User: What surface does this antibody Fv cover on its target, a DUF1902 domain-containing protein from Pseudomonadota?

Target: MPTGKMIHVKAIWDDEANVWVAESDDIPGLITEASGWERLMEKLRVLIPELLEANGMLEEGTESEIPFHLLGERRETIHYRAA

Starting Fv: VH: EVQLVQSGAEVKKPGSSVKVSCKASGYTYIGYETHWVRQAPGQGLEWIGEIFSNKDGIKYNQKFKDRATLTVDKSTSTAYMELSSLRSEDTAVYYCARNDLINPGGRFDVWGQGTLVTVSS VL: DIQMTQSPSSVSASVGDRVTITCKASQSVYKHLAWYQQKPGKSPKLLIYKANNLQSGVPSRFSDSGSGTDFTLTISSLQPEDFATYFCQQLLDYPLTFGGGTKVEIK

Backbone model:
Amino acid sequence: MPTGKMIHVKAIWDDEANVWVAESDDIPGLITEASGWERLMEKLRVLIPELLEANGMLEEGTESEIPFHLLGERRETIHYRAA
Amino acid sequence: EVQLVQSGAEVKKPGSSVKVSCKASGYTYIGYETHWVRQAPGQGLEWIGEIFSNKDGIKYNQKFKDRATLTVDKSTSTAYMELSSLRSEDTAVYYCARNDLINPGGRFDVWGQGTLVTVSS
Amino acid sequence: DIQMTQSPSSVSASVGDRVTITCKASQSVYKHLAWYQQKPGKSPKLLIYKANNLQSGVPSRFSDSGSGTDFTLTISSLQPEDFATYFCQQLLDYPLTFGGGTKVEIK
């Protein structure tokens, strides 16, 4: 079991802007976007610890593991023509 | 009152390096990334790269990947761009600019005043 | 790389004229486009972001239309302070790229 509270991040695909939009109720101020999943993960790896630190939720000088759960939701429509 | 203030103009010889600073005031670096863009005399804008932390979130234009180094110093709210192996075609005004990573990002809303770097023998 | 092509490269106009500047992307950038104004000796100034959002403090005579690959910046009634060079920029994918610029000159 992780030693800290699990951080939940939800990402929703925005069809009009062609990006993932990620936010979390567990991290005040976290709302970000990226055109691809890997770039979203890149941003989250930096923003999560920085926002936690800014909010006084990290211990100074202590090495920490920050577990988080990322759930993505993307709705798609398949256009198909039957013969 | 959000400002990016850059270091002064520099004259450099070919083969040397330059390090340009970009000090932020009126905001913290959290949720913003710093971009570097250059403009040769009479020419358009060319993106060099972006940074939002020294650990991760650094991207370079492939053209500059072997010569450019981007860093940030959180304690002084200052970003740095170092360009090595300077050539005469590196003569340009170098700008820093910020981009908001938080929705509704996708813009360079604040620019530094520019730093002229002249490379001549 | 996503190439951004601006046209025209320059336009001569009088105060009060309607000016349009186009920007074409080599592939869809969806809404991820910004417009900047640059005067000689100055840094660029943001006008419009995410295709149709006017930056705070920018006069309403500036507008954008388009999405995907074709975008148009319009200045509905040109003012003396609008003589400048204008650049588009895509912010969808790396490397971030700018159009070549459009110089708006006094006729």
């Amino acid at each position: 079991m992780p030693t800290g509270k699990m951080i939940h991040v939800k990402a929703i695909w925005d069809d009009e802007a062609n990006v993932w939009v990620a936010e979390s109720d567990d991290i005040p101020g976290l709302i970000t976007e990226a055109s691809g999943w890997e770039r979203l993960m890149e941003k989250l790896r930096v923003l999560i610890p920085e926002l936690l630190e800014a909010n006084g939720m990290l211990e100074e000088g202590t090495e920490s593991e920050i577990p988080f759960h990322l759930l993505g939701e993307r709705r798609e429509t398949i256009h198909y023509r039957a013969a | 009152e959000v400002q990016l203030v850059q270091s002064g103009a520099e004259v450099k010889k070919p083969g040397s390096s330059v390090k340009v600073s970009c000090k932020a005031s009126g905001y913290t670096y959290i949720g913003y990334e710093t971009h570097w863009v250059r403009q040769a005399p009479g020419q358009g804008l060319e993106w060099i790269g972006e940074i939002f932390s020294n650990k991760d979130g650094i991207k370079y234009n492939q053209k500059f990947k072997d010569r450019a180094t981007l860093t940030v110093d959180k304690s002084t709210s200052t970003a740095y761009m170092e360009l090595s192996s300077l050539r005469s075609e590196d003569t340009a005004v170098y700008y820093c600019a910020r981009n908001d990573l938080i929705n509704p990002g996708g813009r360079f809303d604040v620019w530094g005043q520019g730093t002229l770097v002249t490379v001549s023998s | 790389d996503i190439q951004m092509t601006q046209s025209p490269s320059s336009v001569s106009a009088s105060v009060g004229d309607r000016v349009t500047i186009t920007c074409k992307a080599s592939q869809s950038v969806y809404k991820h486009l910004a417009w900047y104004q640059q005067k000689p000796g100055k840094s660029p100034k943001l006008l419009i972001y995410k295709a149709n959002n006017l930056q705070s403090g920018v006069p309403s005579r500036f507008s954008d239309s388009g999405s995907g690959t074709d975008f148009t910046l319009t200045i509905s009634s040109l003012q003396p302070e609008d003589f400048a060079t204008y650049f588009c920029q895509q912010l969808l994918d790396y490397p971030l790229t700018f159009g070549g610029g459009t110089k708006v000159e006094i006729k």

Advisor: It covers a helix bearing charged and hydrophobic side chains, the neighboring strands and nearby loops. All structures and outcomes here come from computed predictions, not measurements. Numbering is sequential along each chain, and binder residues are marked heavy or light.

User: Heavy D56 in CDR-H2 forms a salt bridge with target R45 but lies near the like-charged target E42. Is heavy D56A likely to reinforce the interaction?

Advisor: No, it likely undermines it. The variant has no reliable pose, which suggests the carboxylate helps more than it repels.

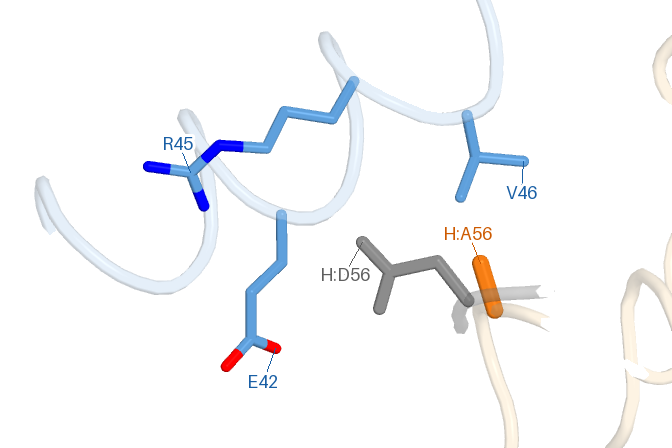
Heavy D56A beside target E42, R45 and V46, with the old side chain gray, the new one orange and target residues blue. The close-ups each come from a single predicted structure, whose polar contacts are dashed; the text follows the consensus of the predictions, so the two can differ.

User: Heavy Y29 grazes target E50, and light H32 hydrogen-bonds to the backbone of target A17. With heavy Y29G/light H32M, would binding suffer?

Advisor: No, it is predicted to hold steady, so the baseline stays. The glycine makes no lasting contact, and the methionine only brushes target A17 and E33. New contacts, including a salt bridge from heavy E33 to target K43, may offset the lost hydrogen bond.

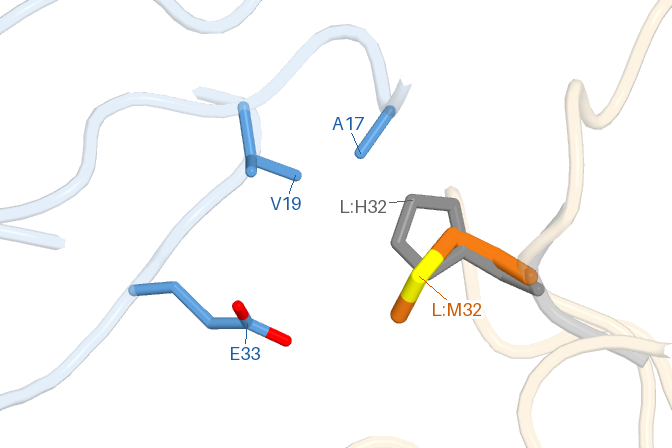
Light H32M with target A17, V19 and E33.

User: Would heavy D56R, reversing the charge beside target E42 and R45, be expected to raise or lower binding?

Advisor: Lower it, most likely. No dependable pose emerges. Arginine could complement target E42, but may repel target R45.

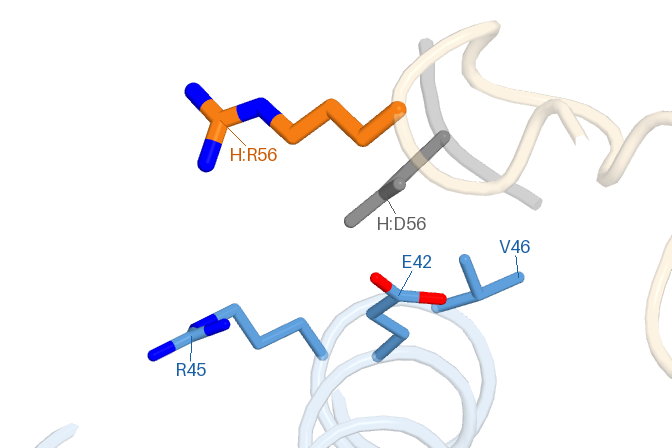
Heavy D56R with target E42, R45 and V46.

User: Heavy L101 in CDR-H3 rests against target K43 and L47, and its backbone hydrogen-bonds to target T32. Would heavy L101I disrupt binding?

Advisor: No, predicted binding looks undisturbed, though the swap is not kept. Isoleucine loses target K43 but retains the other contacts, which may suffice, and heavy E33 pairs with target R39.

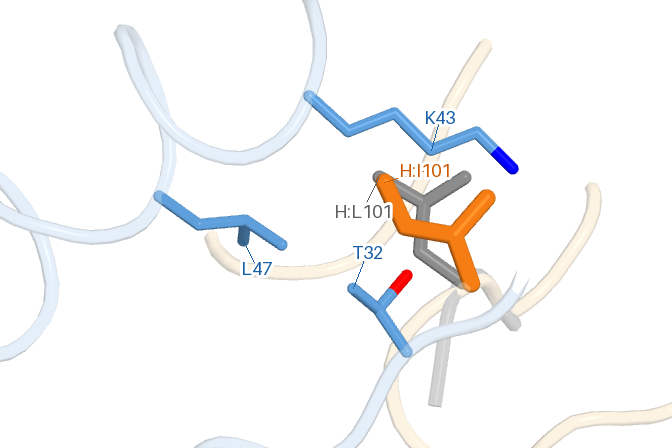
Heavy L101I with target T32, K43 and L47.

User: Heavy N103 just reaches target I31. Is heavy N103G likely to reinforce the interaction?

Advisor: Yes, it likely does, and this becomes the baseline. Glycine forms a backbone-to-backbone hydrogen bond with target I31, perhaps because its flexibility lets the loop approach the strand. Heavy I102 gains contact with target L47, while the salt bridge from heavy K59 to target E42 is lost.

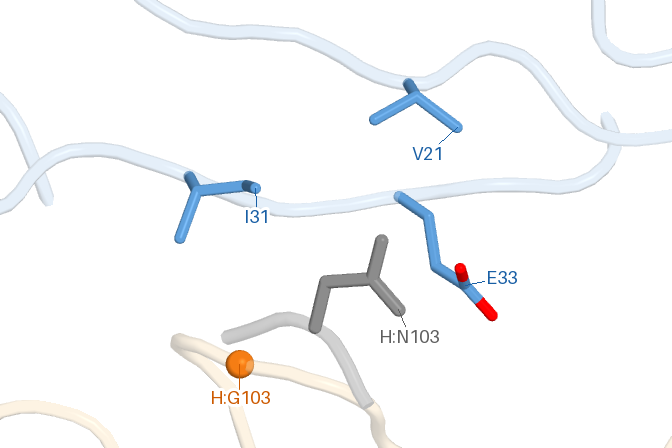
Heavy N103G with target V21, I31 and E33.

User: Light Y30 in CDR-L1 lies against target A17 and N18. With light Y30T, would binding suffer?

Advisor: Yes, predicted binding suffers badly, and the Fv cannot be placed with confidence. Threonine probably cannot cover that turn as the broad ring does.

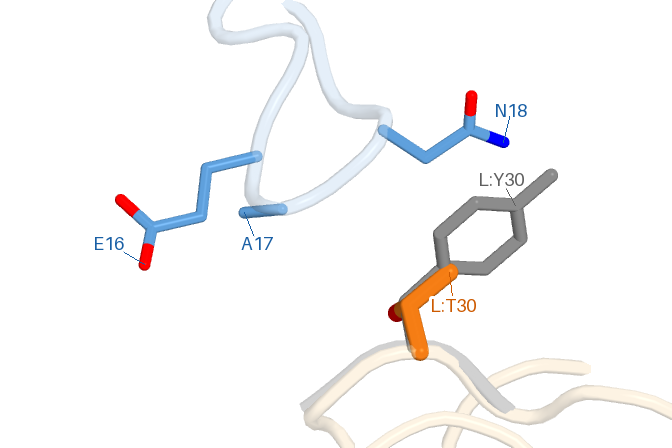
Light Y30T, overlaid on the earlier pose, with target E16, A17 and N18.

User: Heavy D56 now only skims target R39 and E42. On this baseline, should heavy D56R raise or lower binding?

Advisor: Lower it, most likely, and sharply. Again the pose is uncertain. The aspartate no longer bridges to target R45, so losing that bond cannot explain this result.

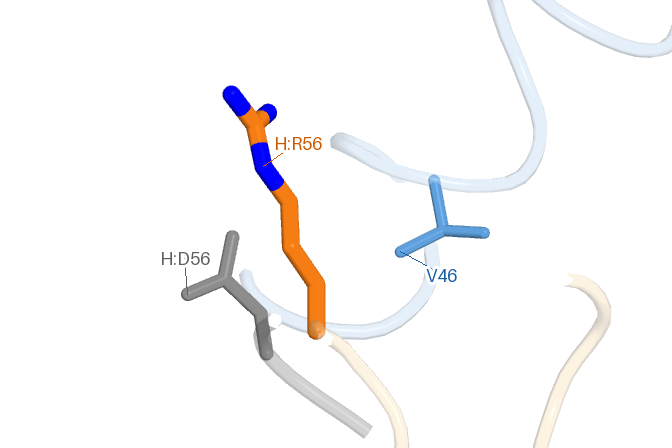
Heavy D56R with target V46.

User: Heavy I102 sits against target L47 and L51. Would heavy I102L disrupt binding?

Advisor: No, it enhances predicted binding and is carried forward. Leucine touches the same pair, so its different branching may simply fit better. Heavy I30 also regains contact with target L51, and the backbone of heavy G31 hydrogen-bonds to target E50.

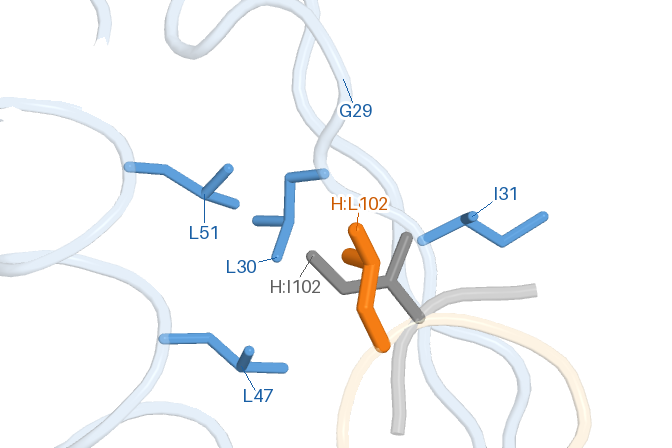
Heavy I102L with target G29, L30, I31, L47 and L51.

User: Heavy S53 in CDR-H2 brushes target V46. Is heavy S53H likely to reinforce the interaction?

Advisor: No, it likely undermines it severely, leaving no trustworthy pose. There may be too little room for a ring beside the helix.

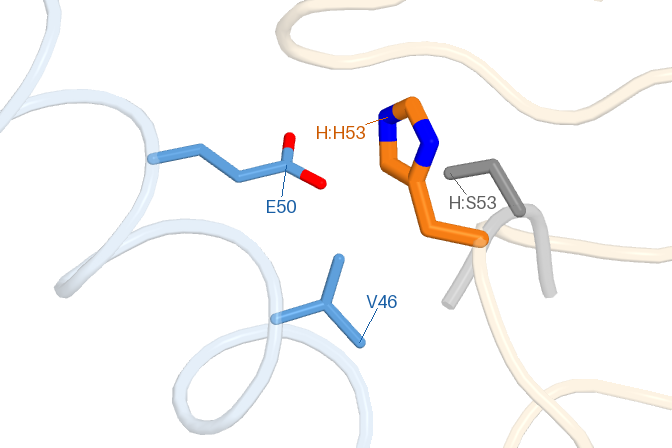
Heavy S53H with target V46 and E50.

User: Heavy L102 nestles against target L47 and L51. With heavy L102Y, would binding suffer?

Advisor: Yes, a large loss is predicted, with no convincing pose. A patch that accepts isoleucine and leucine probably cannot accommodate tyrosine's bulk and hydroxyl.

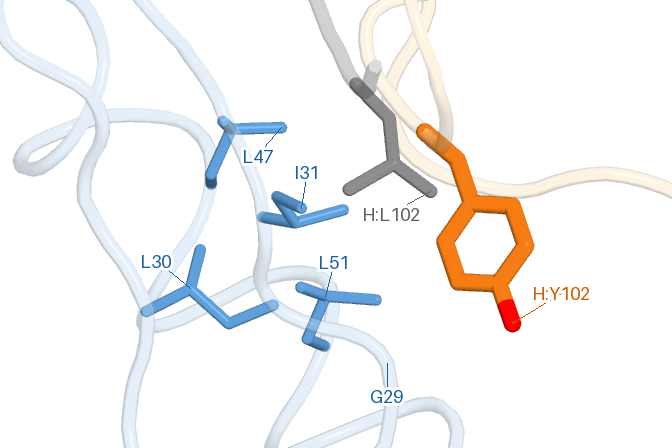
Heavy L102Y with target G29, L30, I31, L47 and L51.

User: Heavy Y29 and heavy P104 lightly touch target E50 and E33, respectively. Would heavy Y29S/P104L be expected to raise or lower binding?

Advisor: Raise it, most likely, and both swaps join the baseline. Serine still only grazes target E50, while leucine lies across target V21, I31 and E33. The backbone of heavy G105 also hydrogen-bonds to target E33. Better strand coverage is a plausible cause, but this trial does not separate the swaps.

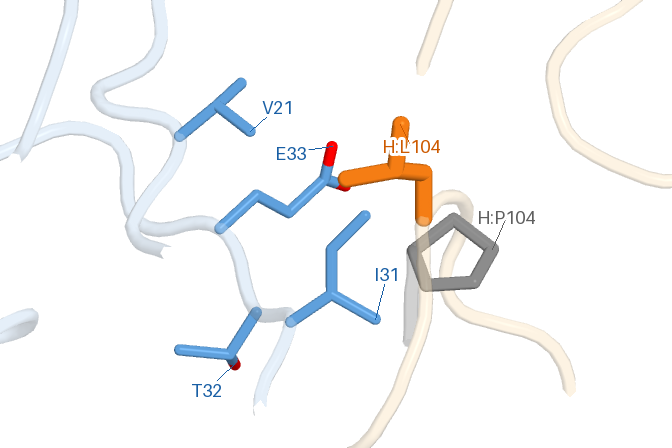
Heavy P104L with target V21, I31, T32 and E33.

User: Heavy L101 still contacts target T32, K43 and L47, and light Y30 covers target A17 and N18. Would heavy L101R/light Y30E disrupt binding?

Advisor: Yes, modelled binding is badly disrupted. Glutamate hydrogen-bonds to target N18, but arginine makes only glancing contacts. The pose shifts, and heavy L102 loses target L30, L47 and L51. Charges probably suit these packing sites poorly, though either swap could be responsible.

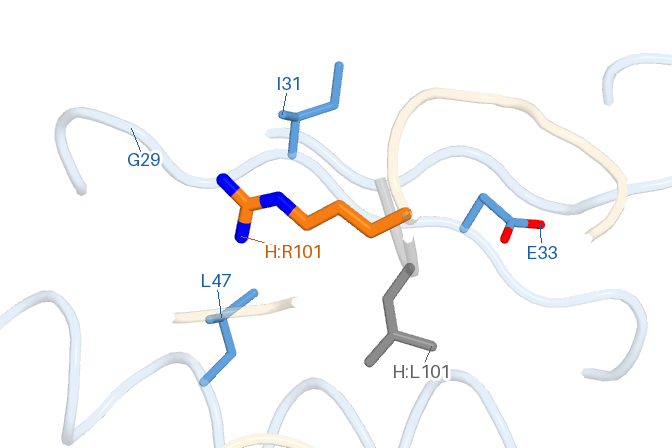
Heavy L101R, with the old binder overlaid on the new pose, beside target G29, I31, E33 and L47.

User: Heavy D56 now leans on target V46, and light L92 in CDR-L3 skims target S35. Is heavy D56W/light L92H likely to reinforce the interaction?

Advisor: No, it likely undermines it greatly, and no reliable pose remains. That fits the earlier losses on replacing heavy D56, although the light swap may contribute.

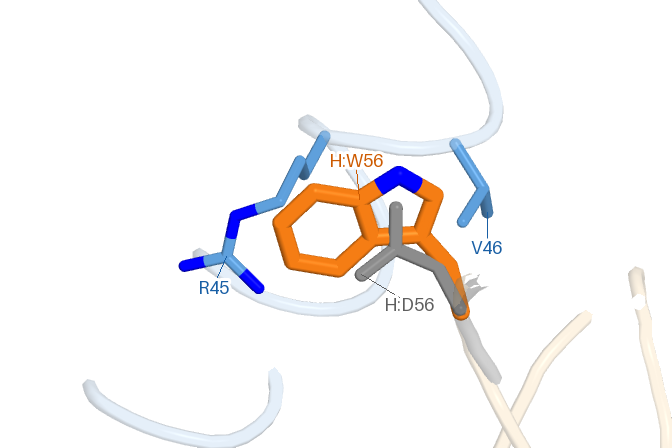
Heavy D56W, overlaid on the earlier pose, with target R45 and V46.

User: Heavy F52 rests on target V46 and E50. With heavy F52W, would binding suffer?

Advisor: No, it is expected to hold steady, and phenylalanine stays. Tryptophan spreads over target R39, E42, K43 and V46, so there seems to be room, but the wider contact brings no clear gain.

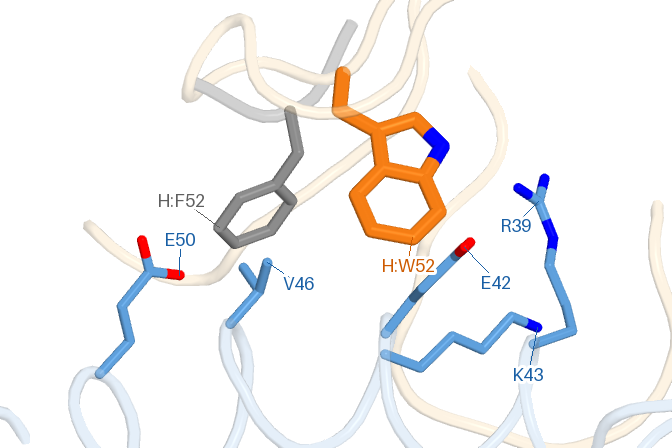
Heavy F52W with target R39, E42, K43, V46 and E50.

User: Heavy G57 hardly touches target V46, and heavy G106 just reaches target E33. Should heavy G57Y/G106D raise or lower binding?

Advisor: Raise it, most likely, making a new baseline. Tyrosine lies along target E38, R39 and E42, while aspartate forms salt bridges with target R39 and K43. Heavy E33 also pairs with target R39. Added packing and complementary charge may both help, but neither swap is tested alone.

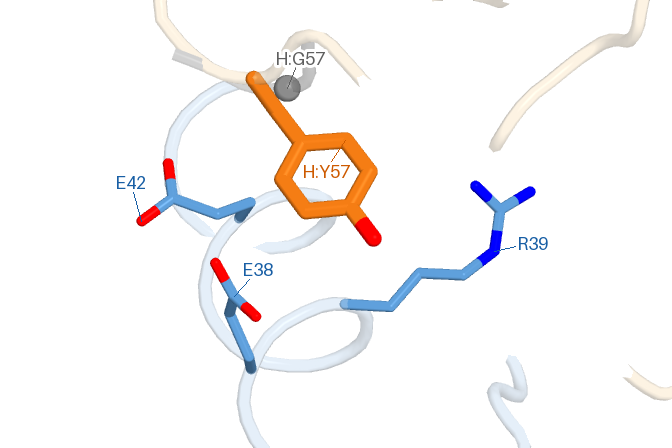
Heavy G57Y, with the old binder overlaid on the new pose, beside target E38, R39 and E42.

User: Heavy F52 now covers target R39, E42, K43 and V46, alongside heavy Y57 on target E38, R39 and E42. Would heavy F52L/Y57S disrupt binding?

Advisor: No, predicted binding looks undisturbed, and the baseline stands. Leucine keeps target E42 and V46. Serine hydrogen-bonds to target E42, which also pairs with heavy K59, while heavy D106 loses its bridge to target R39. The new polar contacts may compensate for reduced packing.

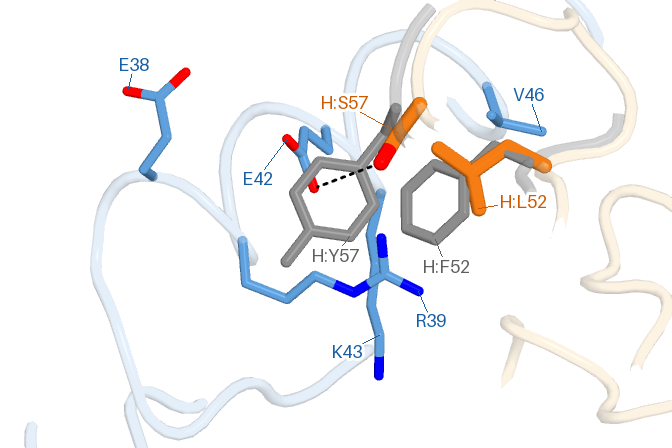
Heavy F52L/Y57S with target E38, R39, E42, K43 and V46.

User: Which design comes out best overall?

Advisor: The one carrying heavy Y29S/G57Y/I102L/N103G/P104L/G106D. It is predicted to bind far better than the start, with a confidently modelled interface.

Final Fv: VH: EVQLVQSGAEVKKPGSSVKVSCKASGYTSIGYETHWVRQAPGQGLEWIGEIFSNKDYIKYNQKFKDRATLTVDKSTSTAYMELSSLRSEDTAVYYCARNDLLGLGDRFDVWGQGTLVTVSS VL: DIQMTQSPSSVSASVGDRVTITCKASQSVYKHLAWYQQKPGKSPKLLIYKANNLQSGVPSRFSDSGSGTDFTLTISSLQPEDFATYFCQQLLDYPLTFGGGTKVEIK

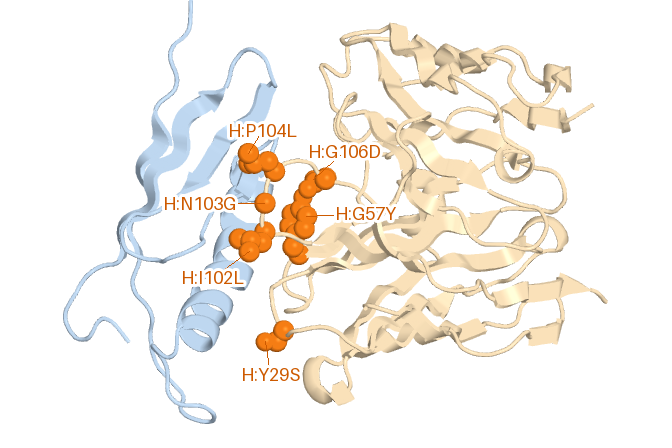
The final complex, with the target pale blue, the binder pale orange and side chains that differ from the start as orange spheres.

User: What does this target want from a binder?

Advisor: The predictions favor a CDR-H3 whose backbone hydrogen-bonds along target I31, T32 and E33, with aliphatic side chains covering target L47 and L51. That means leucine or isoleucine at heavy 101, preferably leucine at heavy 102, and glycine at heavy 103. Leucine at heavy 104 and an aspartate at heavy 106 facing target R39 and K43 also look favorable, though each arrives with another swap.

Along the helix, heavy 52 accepts phenylalanine or tryptophan, and leucine there with serine at heavy 57 does about as well as two aromatic rings. The predictions also favor keeping the small heavy S53, the acidic heavy D56 and the aromatic light Y30. They argue against bulky rings at heavy 53 or 102, and against adding charges at heavy 101 and light 30 together.